A nanobody against a Micromonosporaceae CBM2 domain

The binder covered a surface made mostly of beta strands, where glycines, threonines, valines and asparagines lay alongside a tryptophan, with loops contributing acidic residues and a tyrosine. The target was a CBM2 domain-containing protein from Micromonosporaceae, and the binder was a nanobody. All structures and effects were computed, and none was measured in an experiment.

Target sequence: MSHRSFAVAAGFAASLLMPVAPAAAAADEVCNIGYVTNGDTRSFTAGIVITNIGPSTLYGWTLKFSLPAGQTFINGWEADFKVDGQDVTGTSLQYNKDVQRGGSVTVGFNAHGNATTPGPAEFRVNNYVCTTG

Starting nanobody: QWQLVESGGGLVQAGGSLRLSCTASGFTVGDYAVGWYRQTAGNEREWVAWIGRGGDAYYADSVKGRFTISRDNAKNTVYLQMNSLKPEDTAVYYCAALIPIGGTNEVYFYWGQGTPVTVSS

Structure prediction before any mutation:
Amino acid sequence: MSHRSFAVAAGFAASLLMPVAPAAAAADEVCNIGYVTNGDTRSFTAGIVITNIGPSTLYGWTLKFSLPAGQTFINGWEADFKVDGQDVTGTSLQYNKDVQRGGSVTVGFNAHGNATTPGPAEFRVNNYVCTTG
Amino acid sequence: QWQLVESGGGLVQAGGSLRLSCTASGFTVGDYAVGWYRQTAGNEREWVAWIGRGGDAYYADSVKGRFTISRDNAKNTVYLQMNSLKPEDTAVYYCAALIPIGGTNEVYFYWGQGTPVTVSS
């Protein structure tokens, strides 16, 4: 008799052998991203609001996203930005690294290319996938 | 009421200099990143320079070495010093700040009214 599938959904049983998958929704409930752009077909400026929607203060944050094809990162502020191809990483600065529950930080960047709608497909903060909008 | 007011534009000969001012009221300019944009007829606004809250300055390639952005917190004002002006610098210049809306996930560009600069050949 196969019982493979009875193992575990979102369970109430706390078992080391068959763990309930807690906190998957809590991981998705850590950060929210607002994204706005202004520019033309050659270049644009983007603003990013990072909001802590999680249960506790963030002590340091790292923002990650990938620019859509055709866009090239130039520079940014309010974070220490590093770029690898289309992949952008912004690390918090000393004065904005601590973000209380419900608090936010705003960063910005300039890029070559035409801003797209929607913007980057996914933003992460401290490896959590952020909600958008 | 929050306002950004530009001043200092005008008519200048090529090779000349102008200093634009962007004075904020209703908020402290040093609490935000502030930038300068310019716009020619029929085009969208083009980024020129930004200054971050920490004081680091960033420039478009077309103006590096000729323009300097700075901030005077005592006067609540951001400046754009424009040297070695070229006819291609003719535009309406706008001051902008990137403003988060508290209690939301929204951020938007807040603009001044603009100050026209004409560089004659």

Residues are numbered sequentially along each chain, without an antibody numbering scheme. At the start, the binder's Ala33, Trp50 and Tyr58 gathered around target Trp77, while CDR3 lay across the strands bearing target Val36, Gly47 and Val49. Each round began from the best design so far and was compared with it.

Round 1 changed arginine 53 to tyrosine in CDR2, and predicted affinity decreased sharply. The arginine had rested against target Glu78 and Tyr95, with a backbone hydrogen bond to Glu78. The variant could not be placed reliably on the target, so its contacts were unknown. Losing a positive charge beside the glutamate may have contributed. Arginine stayed.

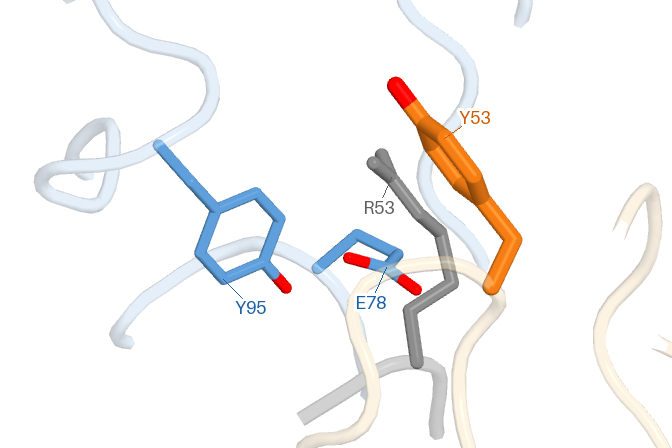
Arginine 53 to tyrosine near target Glu78 and Tyr95, with the old side chain gray, the new one orange and target residues blue. Here and below, any dashes link polar atoms that lie close in one sampled model; the text counts only contacts that most of the models share.

In round 2, valine 107 to proline in CDR3 was computed to be favorable. Valine had touched target Val36, Gly47 and Val49. Proline kept these and added Gly34, Tyr35 and Ile48, while binder Pro100 came against target Val49. The compact ring probably suited the shallow surface left by the glycines, and may have stiffened the loop. The edit was carried forward.

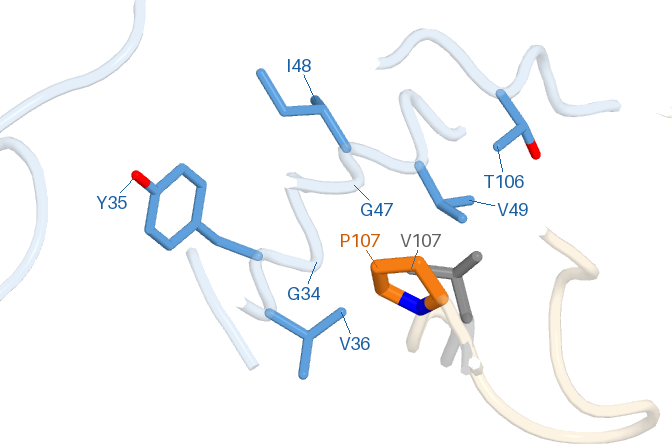
Valine 107 to proline, with target Gly34, Tyr35, Val36, Gly47, Ile48 and Val49.

Round 3 took leucine 98 to tyrosine in CDR3, and the modelled interaction got much weaker. Leucine had sat on target Gly47 and Thr106. Tyrosine also reached Ala46 and hydrogen-bonded to the Gly47 backbone. However, binder Pro107 lost target Tyr35 and Ile48, binder Pro100 left target Val49, and binder Glu44 approached the like charge of target Asp40. The larger ring seemed to gain its contacts by displacing the rest of the interface. Leucine was retained.

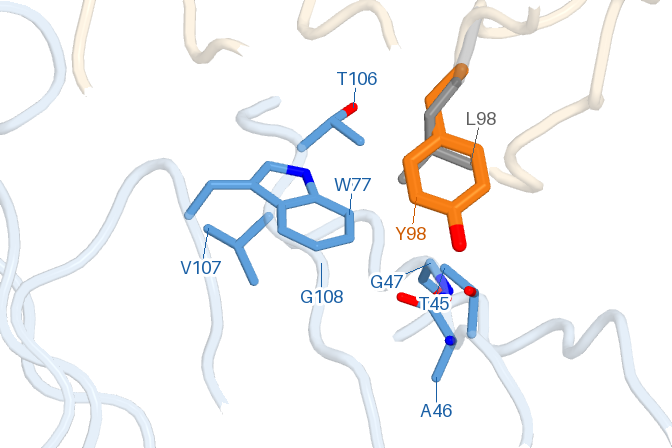
Leucine 98 to tyrosine, with target Ala46, Gly47, Trp77 and Thr106.

Tyrosine 58 to asparagine, the CDR2 edit of round 4, was predicted to be damaging. Both residues hydrogen-bonded to the backbone of target Gly76, but only tyrosine lay against Asn75, Gly76 and Trp77. Binder Trp47 picked up target Asn75, while contacts with target Tyr95 and Val49 were lost elsewhere. The hydrogen bond alone apparently could not stand in for the aromatic ring, and the edit was dropped.

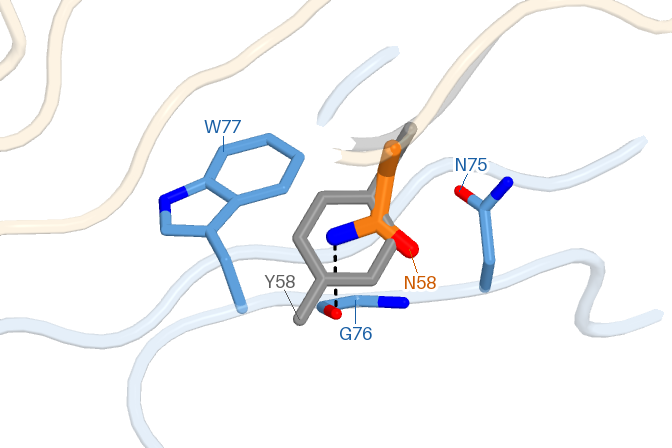
Tyrosine 58 to asparagine, with target Asn75, Gly76 and Trp77.

Round 5 combined glutamate 106 to histidine with phenylalanine 109 to tyrosine, both in CDR3. Predicted affinity was far lower. Position 106 only grazed the target either way. Tyr109 kept target Thr37, Asn38 and Thr45 and gained a hydrogen bond to the Thr45 backbone, but lost Val36. Accommodating the hydroxyl may have pulled the ring off that hydrophobic contact, although the effects of the two edits could not be separated. Neither was kept.

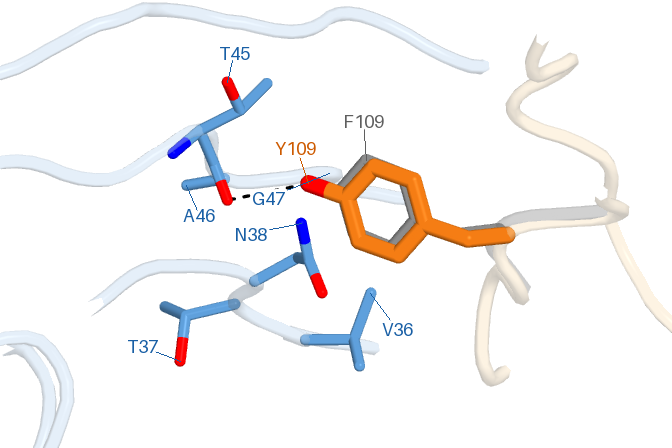
Phenylalanine 109 to tyrosine, with target Val36, Thr37, Asn38 and Thr45.

In round 6, asparagine 105 to methionine in CDR3 was predicted to be tolerated, with little change either way. Asparagine had touched target Thr51. Methionine added contact with Asn32 and a hydrogen bond between its own backbone and that of Gly34. These additions brought no computed benefit, so asparagine remained.

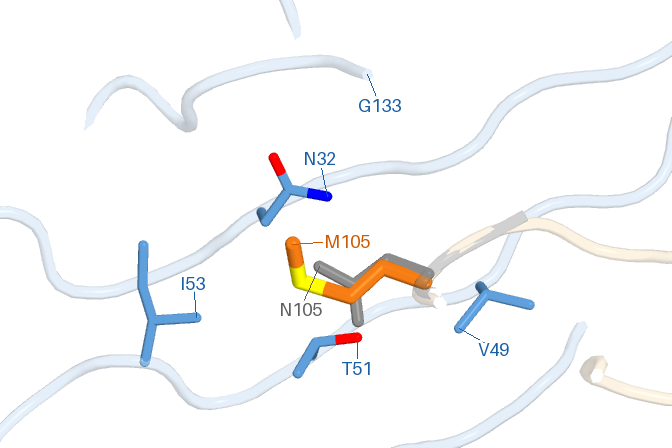
Asparagine 105 to methionine, with target Asn32, Val49 and Thr51.

Round 7 changed proline 100 to arginine in CDR3, and predicted affinity increased. Arginine preserved the contact with target Val49 and formed a hydrogen bond to Ser104. Elsewhere, binder Leu98 gained target Trp77, and binder Phe109 lost target Thr37. A long aliphatic stem ending in a polar group plausibly suited a spot where a valine neighbored a serine. Arg100 joined Pro107 in the best design so far.

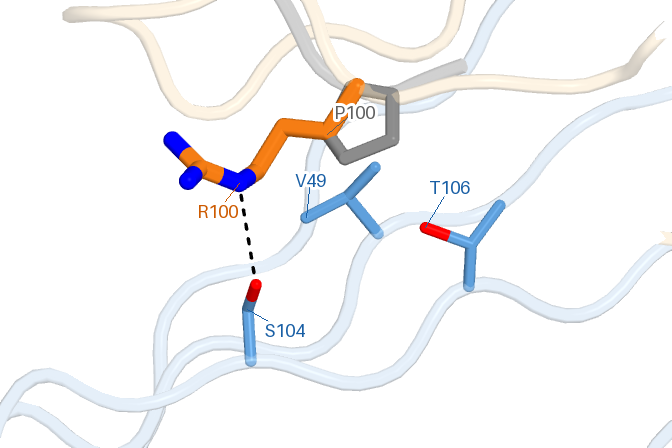
Proline 100 to arginine, with target Val49, Ser104 and Thr106.

Round 8 applied arginine 53 to tyrosine to this updated design, where it was computed to be strongly unfavorable. Tyrosine made the same contacts as arginine with target Glu78 and Tyr95, including the backbone hydrogen bond. Binder Phe109 regained target Thr37, but binder Arg100 lost its bond to target Ser104. The local contacts did not explain so large a drop, which might have reflected the missing charge or the ring's bulk. The edit was discarded.

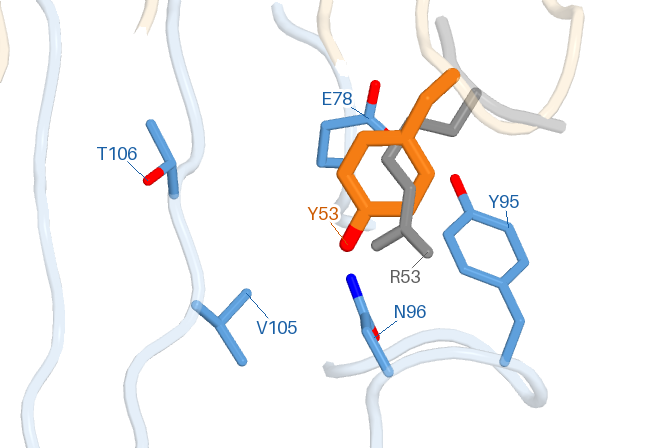
Arginine 53 to tyrosine, with target Glu78, Tyr95 and Asn96.

With proline 107 to alanine in round 9, the modelled interaction got weaker. Alanine held target Val36 and Gly47 but gave up Gly34, Tyr35, Ile48 and Val49. Since both valine and alanine fell short of proline, the ring's shape or its restraint on the backbone probably mattered more than simply being small and nonpolar. Proline was kept.

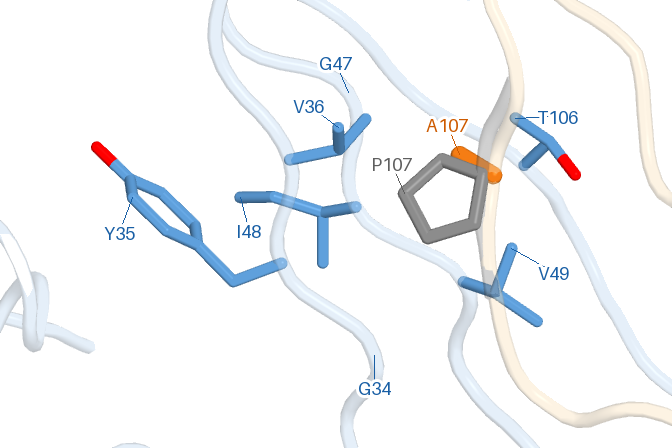
Proline 107 to alanine, with target Gly34, Tyr35, Val36, Gly47, Ile48 and Val49.

Round 10 paired arginine 53 to lysine with glutamate 106 to aspartate, and predicted affinity was about unchanged. Lysine kept the contact and backbone hydrogen bond with target Glu78 but lost Tyr95, and aspartate remained as peripheral as glutamate. Binder Trp50 gained a hydrogen bond to target Thr45, while binder Trp47 left target Ile74. Both edits conserved charge, which may be why the pair was tolerated. They were not carried forward.

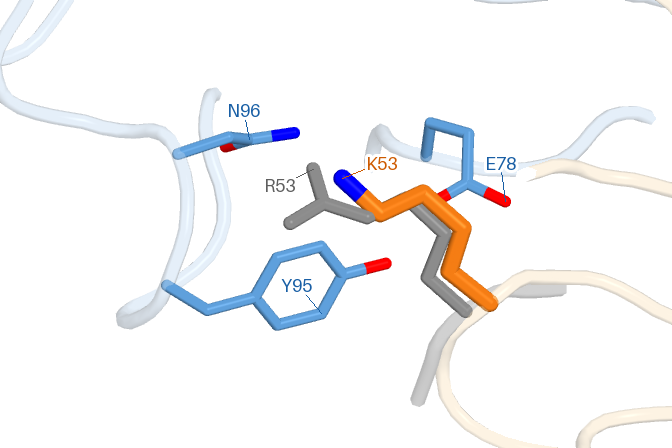
Arginine 53 to lysine, with target Glu78, Tyr95 and Asn96.

Tryptophan 50 to tyrosine, in CDR2, lowered predicted affinity in round 11. Either ring lay against target Thr45 and Trp77, but with tyrosine, binder Leu98 lost its own contact with Trp77. The broader indole may have filled the space around the target tryptophan more completely. Trp50 stayed.

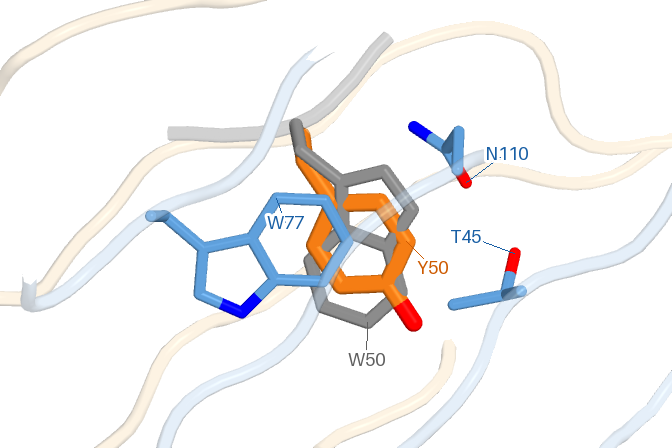
Tryptophan 50 to tyrosine, with target Thr45, Trp77 and Asn110.

In round 12, arginine 53 to glutamate was computed to be unfavorable. The backbone hydrogen bond survived, but the new side chain put a negative charge beside target Glu78 and no longer reached Tyr95. Binder Trp47, Leu98 and Arg100 also lost their respective contacts with target Ile74, Trp77 and Ser104. Repulsion was a likely cause, though charge could not be everything here, because neutral tyrosine had cost more. Arginine was retained.

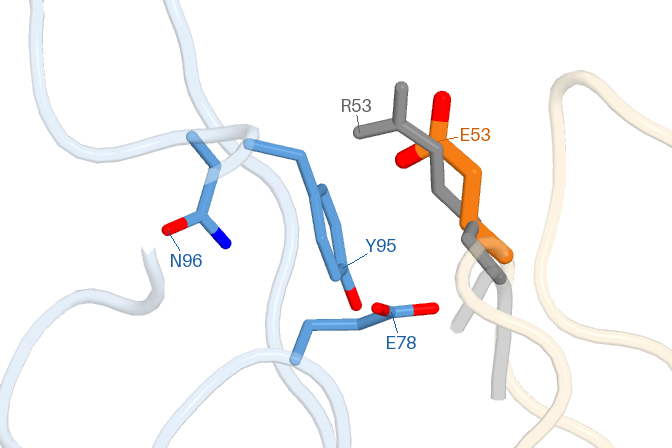
Arginine 53 to glutamate, with target Glu78, Tyr95 and Asn96.

Round 13 brought valine 29 to leucine in CDR1 and glycine 54 to alanine in CDR2. Together they were predicted to be advantageous. Before and after, position 29 had no lasting contact with the target and position 54 only brushed target Tyr95. Binder Trp50 gained a hydrogen bond to target Thr45 and binder Trp47 left target Ile74, but the same shifts had come without benefit in round 10. The contacts therefore did not explain the gain, though an effect on loop shape was possible. Both edits were carried forward, with neither credited alone.

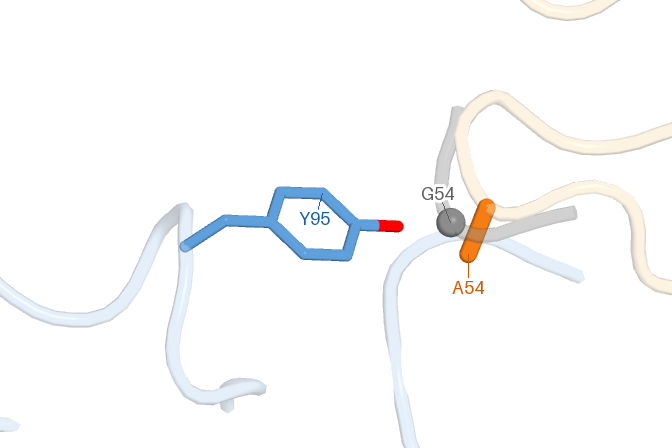
Glycine 54 to alanine, with target Tyr95.

Round 14 took glutamate 106 to leucine, leaving the modelled interaction about as strong as before. Glutamate had by now settled against target Val36. Leucine merely skimmed that region, and binder Phe109 also lost contact with Val36. A hydrophobic side chain seemed to have little to gain here, and glutamate remained.

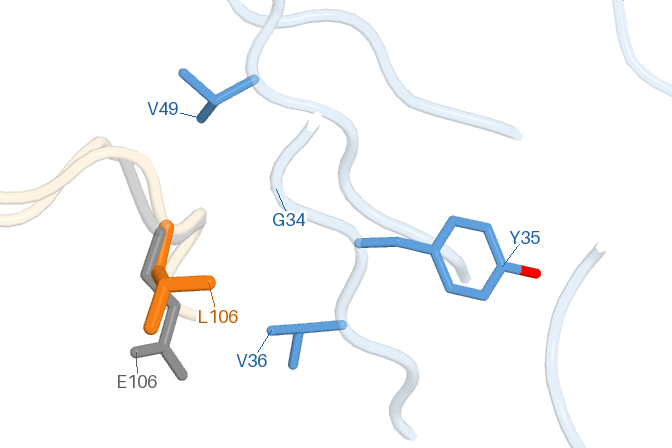
Glutamate 106 to leucine, with target Gly34, Tyr35, Val36 and Val49.

Phenylalanine 109 to histidine, in round 15, was predicted to be severely damaging. Phenylalanine had covered target Val36, Asn38 and Thr45, whereas the variant gave no dependable binding arrangement to inspect. Together with round 5, this suggested that the site disfavored a more polar ring. The edit was dropped.

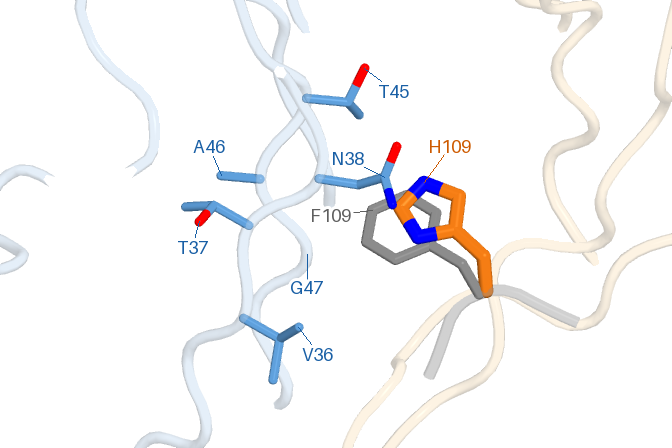
Phenylalanine 109 to histidine, overlaid on the earlier design's pose, with target Val36, Thr37, Asn38 and Thr45.

The best design overall was the variant from round 13, with much higher predicted affinity than the start. It carried valine 29 to leucine, glycine 54 to alanine, proline 100 to arginine and valine 107 to proline.

Final nanobody: QWQLVESGGGLVQAGGSLRLSCTASGFTLGDYAVGWYRQTAGNEREWVAWIGRAGDAYYADSVKGRFTISRDNAKNTVYLQMNSLKPEDTAVYYCAALIRIGGTNEPYFYWGQGTPVTVSS

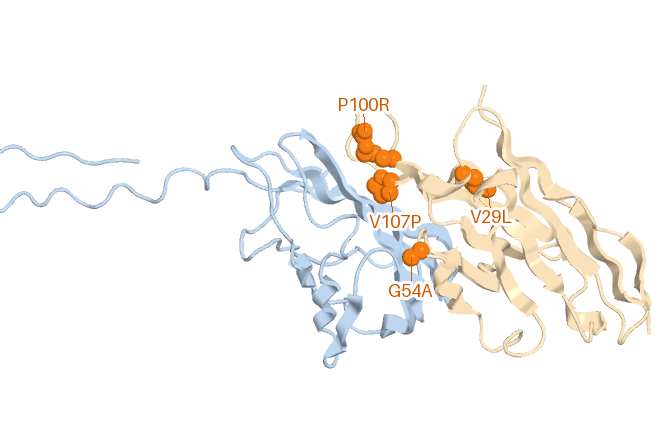
The whole final complex, with the target pale blue, the binder pale orange and the side chains that differ from the start as orange spheres.

Against this target, the predictions favored close nonpolar packing by CDR3 across the strands: proline at binder position 107 over target Gly34, Val36, Gly47 and Val49, leucine at 98 over target Gly47, and phenylalanine at 109 against target Val36, Asn38 and Thr45. Around target Trp77 they favored the binder's large aromatics, Trp50 and Tyr58. They also preferred a long, positively charged side chain at binder position 53 beside target Glu78, and arginine at 100 within reach of target Ser104. Binder Leu29 and Ala54 were favored as a pair, while positions 105 and 106 allowed some variation. The predictions argued against tyrosine or glutamate at 53, a bulky ring at 98, smaller side chains at 50, 58 or 107, and a polar ring at 109. In these models, an added hydrogen bond was no assurance of a gain, particularly when the surrounding packing suffered.